Side-chain replacements in a minibinder against a Pseudoalteromonas polyketide cyclase family protein

A phenylalanine on a target helix, ringed by both aromatic and acidic binder side chains, is the most distinctive residue of this site. The target is a Pseudoalteromonas protein of the polyketide cyclase / dehydrase and lipid transport family, and the binder is an 83-residue design with three helices. All structures and binding outcomes described here are computed, not measured.

Target sequence: MQISESIDIKSSKMRVWSVITDIENASTWLSNIISIEIIDSPDNGINGLKWKEVRNFCGKEASEVMWITDSIENEHYRVRAESHGAVYLSQLSLAESDGTTTLTMSFRAEPQTFLAKLLSKIMTRFVLNSMIKEIQKDLTDIKEYVESASG

Starting binder sequence: NEKKEFFLLIKEAKKEAKEFIKGLSLEEALENIEEVKPYKELFIKFFGDDDDEEEKEEFLNFLDFLLEELKKQIEKKKKEEKQ

Computed backbone of the complex, before any changes:
């Protein structure tokens, strides 16, 4: 399963970056986040930041441990999670033009085992549209948060 | 049509899974059944109201099929070890 969604935000990429890297306070800029528990904080930067995220996913509570694997300041960061025989990879990336920042969220599931591959192929039928809607909601929340605060 | 394609996908997945499971050692079958078990509860938990009811039922039946085939393989291999 592979998804990529984008939104335009009337703000600088530095401002958007400061919001989307504030993981500890994600419930303030994402309406679907119930709670964040920081597990590991790096001494410098955001690489290695690890947290447990509890969120409302399609009306139901979901929990996952995830961490930032790599980043380039004001450009992108990548997030990894591992669950149920699969690796989940996300990226948030920024591109600025003429006072507008395009934020792109991408998501990929990589099943690691034979049965996980079969299950993933079938599960995509049911989960793909829900995942797209969840990503689109997160993007809208970020846009509204950033654009409202700059007023 | 998408519904027909889904049922064919399940039919082929059952065939592939059965062949794969029949080749598993006892240890491998025990590992695989523990990997599959969470999917049933996970799917029921995150199942959307706007999903097709026949497709939902077919996928739940597919999960039960996987668990049953793995249980059969585990029992078969346990009997072989007692020999």

Every replacement is in the binder. Each mutant is made from, and compared with, the running best, which is initially the starting design.

(1) F6→K replaces a helix 1 ring that rests against target I122, R125 and F126. Predicted affinity is left about as is, and the replacement is not kept. The pose shifts: K6 lies along F126 and hydrogen bonds to the R125 backbone, binder E5 gains a salt bridge to R125, and binder Y39 loses its hydrogen bond to the target H84 backbone. These gains and losses may cancel.

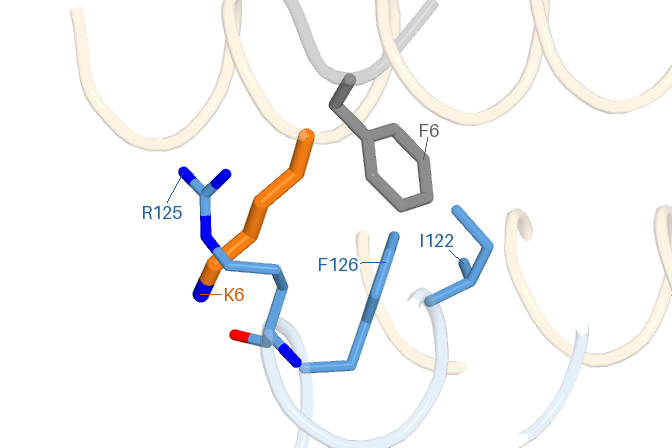
F6→K is shown with target I122, R125 and F126, with the old side chain in gray, the new one in orange and target residues in blue. Throughout, dashed lines are the polar contacts of just the one model drawn; only those that persist from model to model count as bonds in the text.

(2) F47→Y adds a hydroxyl to a loop residue that touches target F126 and hydrogen bonds through its backbone to target K60. If the binder takes on this replacement, its engagement is expected to be preserved, and the running best stands. Y47 keeps the backbone bond but loses the F126 contact, which suggests that this ring pairing is dispensable.

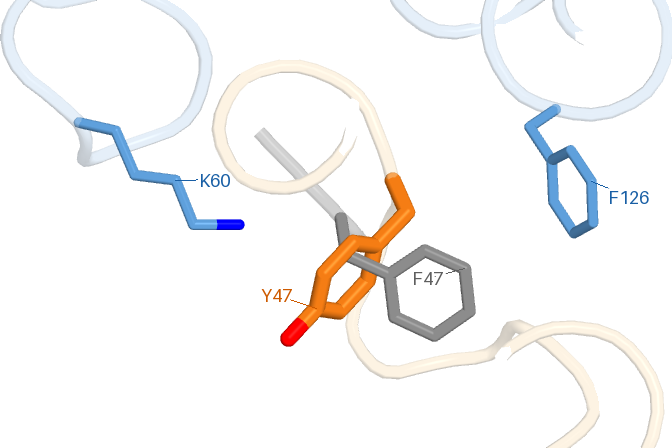
F47→Y is shown with target K60 and F126.

(3) E16→A shortens a helix 1 glutamate that lies against target F114 and L118. Modeling suggests that the binder retains its affinity, and the mutant is not carried forward. A16 only grazes F114. A charged side chain probably gains little from these nonpolar neighbors, so trimming it costs little.

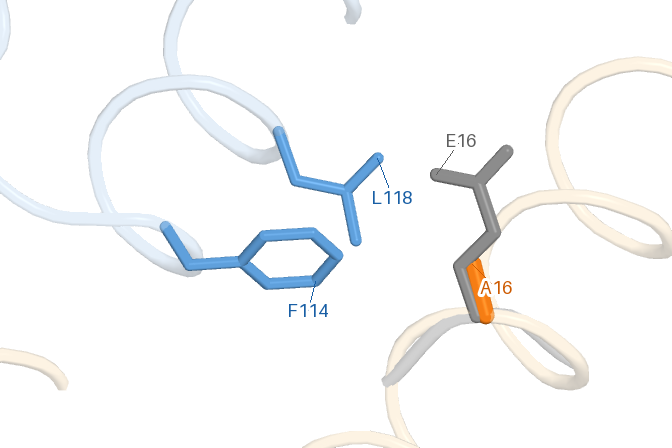
E16→A appears beside target F114 and L118.

(4) E35→K + F46→S + F59→G alters helices 2 and 3. On the target, E35 hydrogen bonds to T113, F46 touches F57 and A62, and F59 covers L119, I122, M123 and F126. In this mutant, the predicted bond is about as strong as in the running best, which stays. K35 and G59 hardly reach the target, while S46 meets target V127. New contacts elsewhere may compensate: binder E2 forms a salt bridge with target R125, and binder I21 and V36 reach target L115 and L119, respectively.

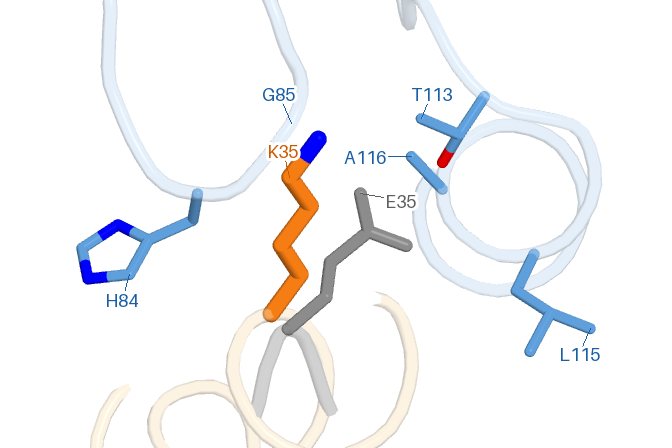
E35→K is shown with target H84, G85, T113, L115 and A116.

(5) A17→N + L42→N + E55→N introduces three asparagines. A17 grazes target F114, L115 and L118, L42 has no lasting target contact, and E55 forms a salt bridge with target R125 and touches F126. The combination greatly weakens predicted affinity and is dropped. The binder can no longer be placed reliably on the target. Polar groups at two nonpolar helix positions may disturb its fold, and losing the charge may also matter, but the effects cannot be separated.

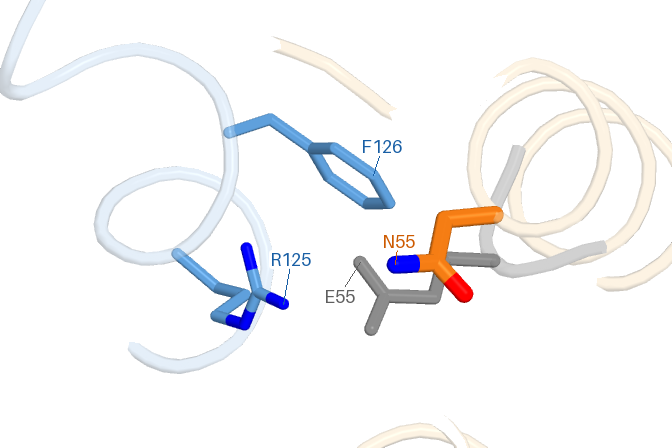
E55→N is shown with target R125 and F126.

(6) F6→I + L9→G + P38→K changes F6, which touches target I122, R125 and F126, along with L9, against target K121 and I122, and P38, against target H84. With these replacements, engagement is expected to be severely impaired, and none is kept. I6 no longer reaches I122, G9 makes no stable contact, and K38 still touches H84. Binder Y39 also loses its hydrogen bond. Reduced cover of I122 and a helix-loosening glycine are plausible causes, though no replacement is isolated.

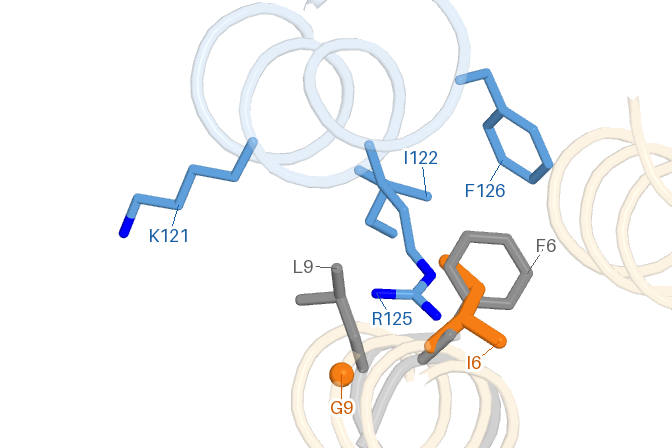
F6→I and L9→G appear with target K121, I122, R125 and F126.

(7) F6→W enlarges the ring that meets target I122, R125 and F126. Modeling suggests that affinity is retained, and the running best is unchanged. W6 keeps all three neighbors and adds a hydrogen bond to the I122 backbone, while binder K45 loses its backbone bond to target K60. Since lysine is also tolerated, position 6 seems to have no strict need for one kind of side chain.

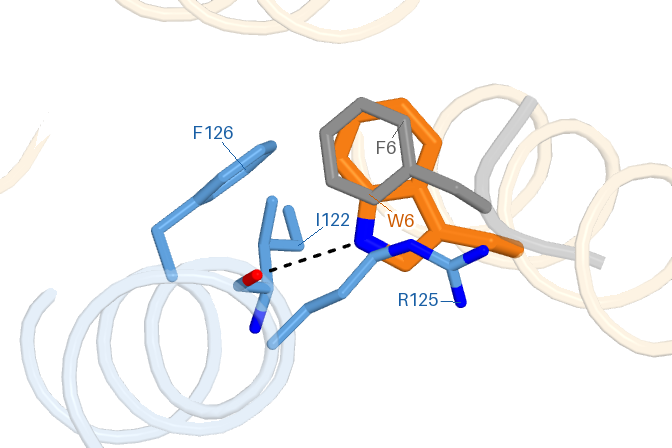
F6→W is shown with target I122, R125 and F126.

(8) F46→K puts a charge at the end of helix 2, where the ring contacts target F57 and A62. In this mutant, the modeled bond is about as strong as in the running best, so F46 stays. K46 lies against target F57 and V127, and the backbone bond from binder K45 to target K60 is lost. The hydrocarbon stem of lysine may stand in for part of the ring.

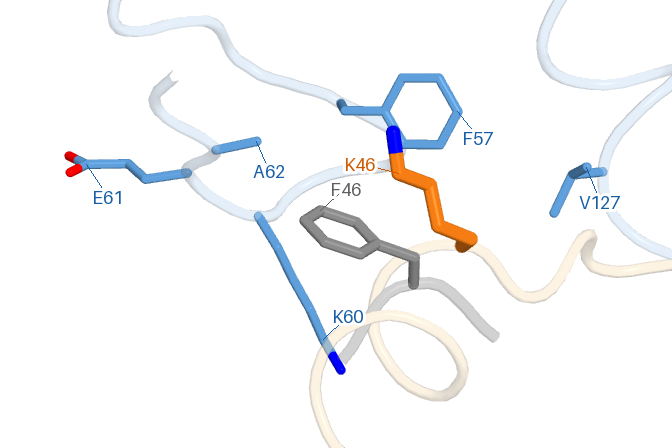
F46→K appears among target F57, K60, E61, A62 and V127.

(9) K45→A + F46→M + D51→E alters the end of helix 2 and the following loop. K45 hydrogen bonds through its backbone to target K60, F46 touches target F57 and A62, and D51 touches target F126. The combination improves predicted affinity and becomes the running best. M46 settles among target F57, V127 and M131, and its backbone hydrogen bonds to target S130. A45 rests against K60, and E51 stays on F126. Flexible methionine may fit this nonpolar patch better than a rigid ring, but the gain belongs to the three replacements together.

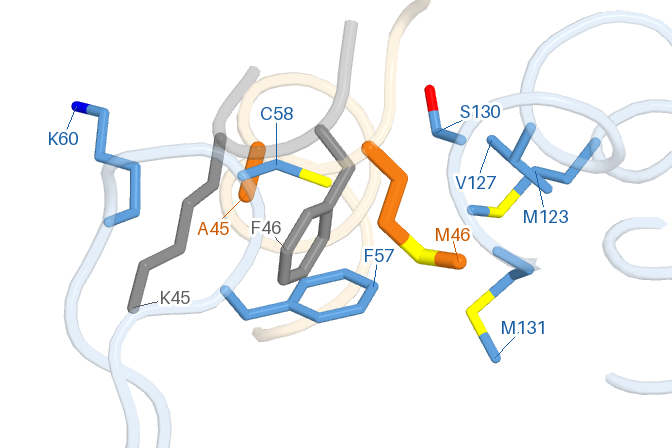
F46→M and K45→A are shown with target F57, C58, K60, M123, V127, S130 and M131, with the old binder laid onto the new pose.

(10) Y39→M replaces a helix 2 tyrosine that hydrogen bonds to the target H84 backbone and contacts H84, L119 and M123. If the binder takes on this replacement, its predicted engagement is greatly impaired, so Y39 stays. M39 touches only H84, and binder V36 loses contact with target L115. The tyrosine apparently bridges the H84 loop and the target helix in a way that methionine cannot.

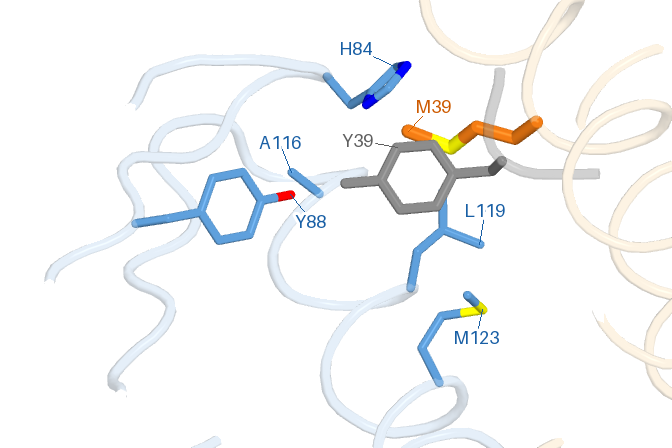
Y39→M is shown with target H84, Y88, A116, L119 and M123.

(11) F43→V shrinks a helix 2 residue that lies on target M123 and F126. Modeling suggests that the binder loses affinity, and the mutant is dropped. V43 only brushes M123, and nearby binder M46 loses its bond to target S130 and its contact with M131. The large ring probably both fills space at the interface and helps hold the end of helix 2 in place.

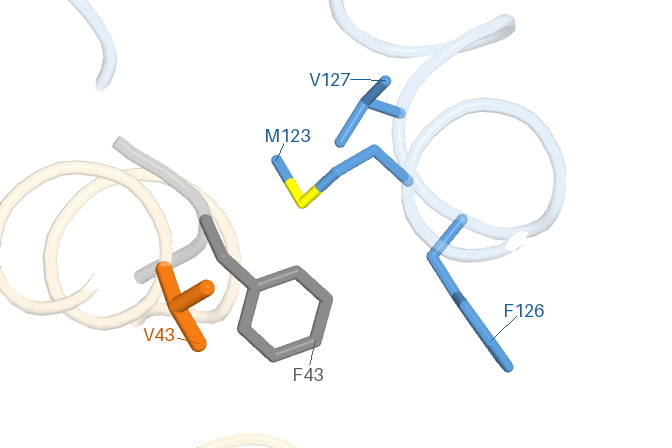
F43→V appears with target M123, F126 and V127.

(12) G48→D adds a side chain at a loop position that only skims target F126 and S130. In this mutant, the predicted bond is stronger than in the running best, and D48 is carried forward. Its backbone hydrogen bonds to that of F126, and it also touches and hydrogen bonds to target N129. Binder E51 gains a salt bridge to target R125, while binder F43 and L63 reach target V127 and L119, respectively. Aspartate may anchor the loop against the polar groups on this stretch of helix.

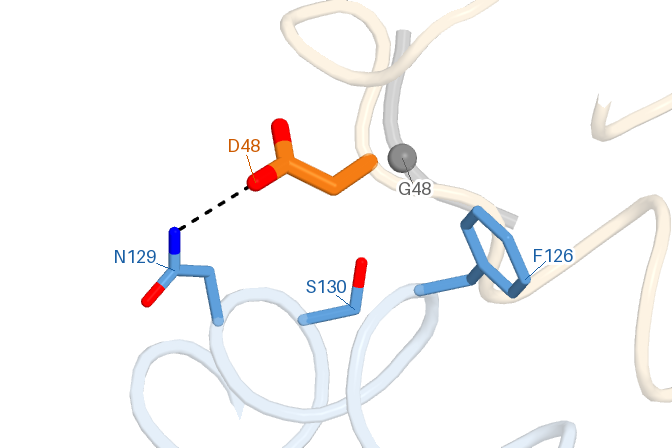
G48→D is shown with target F126, N129 and S130.

(13) P38→H replaces the helix 2 proline that touches target H84. This replacement improves predicted affinity and joins the running best. H38 both lies against H84 and hydrogen bonds to it. Binder Y39 loses its own bond to the H84 backbone but gains contact with target A116. The benefit likely comes from a ring that offers both surface and a polar partner to the target histidine.

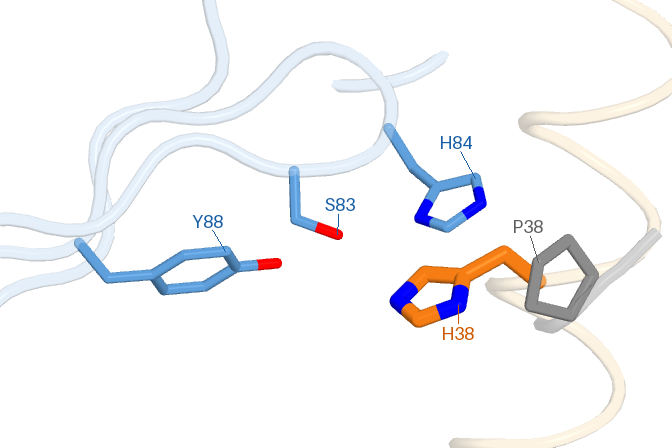
P38→H is shown with target S83, H84 and Y88.

(14) H38→A + Y39→W + E55→M changes the histidine bonded to target H84, the tyrosine against target A116, L119 and M123, and a glutamate that pairs with target R125 and touches F126. With these replacements, engagement is expected to be severely impaired, and the running best stands. A38 and M55 keep their neighbors but lose the hydrogen bond and the salt bridge, respectively. W39 adds contact with target S120 and a bond to the H84 backbone, and binder E2 pairs with R125. The lost polar links may outweigh these additions, although the effect of tryptophan alone is unknown.

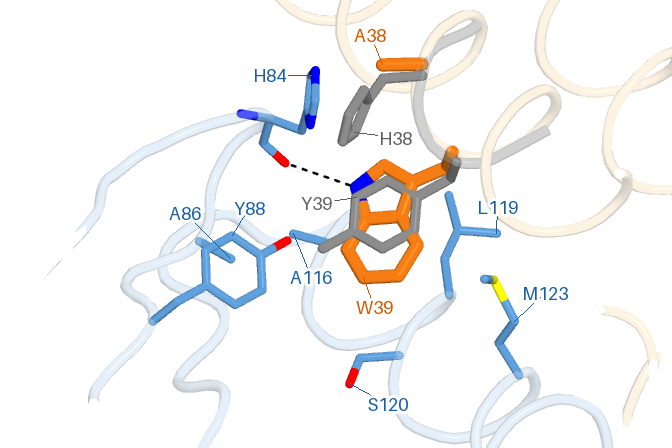
Y39→W and H38→A appear with target H84, A86, Y88, A116, L119, S120 and M123.

(15) E35→Q removes the charge from a residue that touches target H84, G85 and T113 and hydrogen bonds to T113. Modeling suggests that the binder retains its affinity, and E35 stays. Q35 keeps the hydrogen bond and loses only the G85 contact. Negative charge appears unnecessary here, consistent with the lysine tolerated in mutant 4.

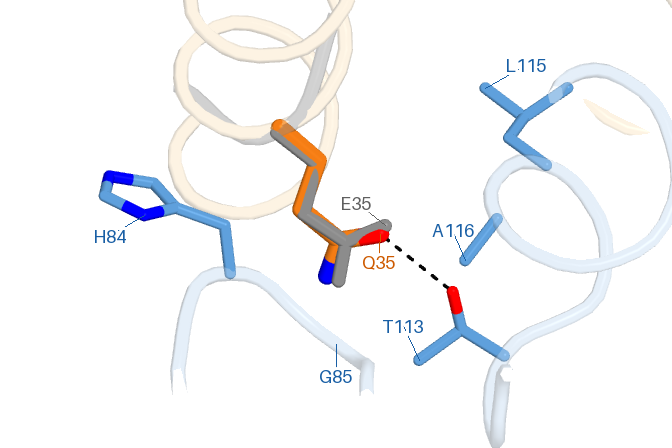
E35→Q is shown with target H84, G85, T113, L115 and A116.

(16) H38→A, now made alone, removes the ring that touches and hydrogen bonds to target H84. In this mutant, predicted binding is far weaker than in the running best, so H38 is kept. A38 still touches H84 but has no hydrogen bond to it, and binder E51 loses its salt bridge to target R125. This replacement could by itself account for the loss in mutant 14. Because alanine suits a helix well, the gain in mutant 13 probably reflects the histidine itself more than the removal of proline.

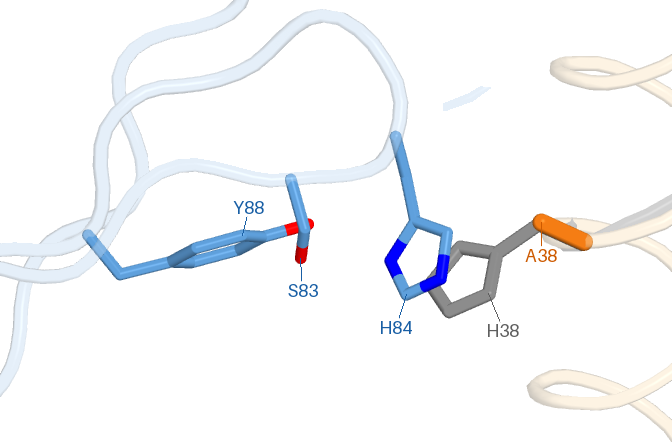
H38→A is shown with target S83, H84 and Y88.

(17) E51→G strips the side chain from a loop residue that forms a salt bridge with target R125 and lies against F126. The replacement weakens predicted affinity and is not adopted. G51 has no persistent target contact, although binder F6 regains contact with R125. The lost charge pair and packing are likely causes, and glycine may also loosen the loop.

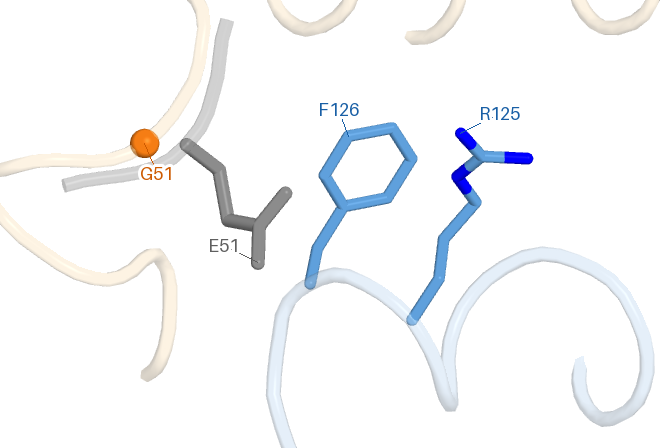
E51→G appears with target R125 and F126.

The best design overall is mutant 13, which carries P38→H + K45→A + F46→M + G48→D + D51→E. It is predicted to bind far better than the starting design, and its interface is modeled with confidence.

Final binder sequence: NEKKEFFLLIKEAKKEAKEFIKGLSLEEALENIEEVKHYKELFIAMFDDDEDEEEKEEFLNFLDFLLEELKKQIEKKKKEEKQ

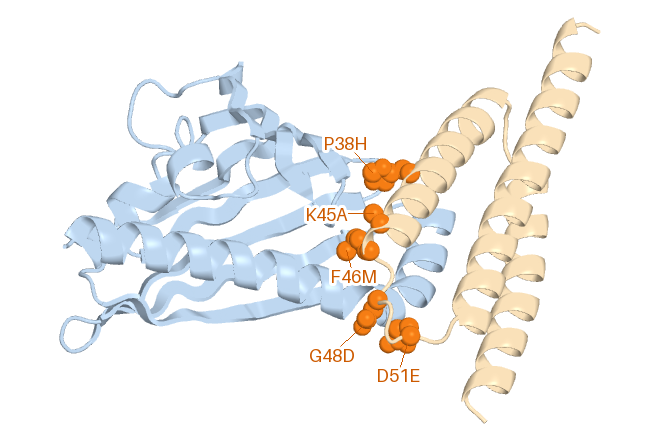
The whole final complex is shown with the target in pale blue, the binder in pale orange and the side chains that differ from the start as orange spheres.

The predictions favor a binder that covers the nonpolar face of the target helix and adds polar links at its edges. Binder helix 2 carries much of this interface. It does best with aromatic rings at 39 and 43, tyrosine against target L119 and M123 and phenylalanine against M123 and F126, and with histidine at 38 to hydrogen bond to target H84. Methionine at 46 suits target F57, V127 and M131, although its benefit is seen only together with A45 and E51. In the binder loop, acidic residues are favored: aspartate at 48, whose backbone bonds to target F126, and glutamate at 51, which joins binder E55 in pairing with target R125.

Binder positions 6, 16, 35 and 47 tolerate the single replacements tried, without predicted gain. The predictions disfavor alanine at 38, methionine at 39, valine at 43 and glycine at 51, each of which gives up a hydrogen bond, a salt bridge or nonpolar cover. They also disfavor asparagines at 17, 42 and 55 together, and F6→I + L9→G + P38→K, though in neither case can one replacement be held responsible.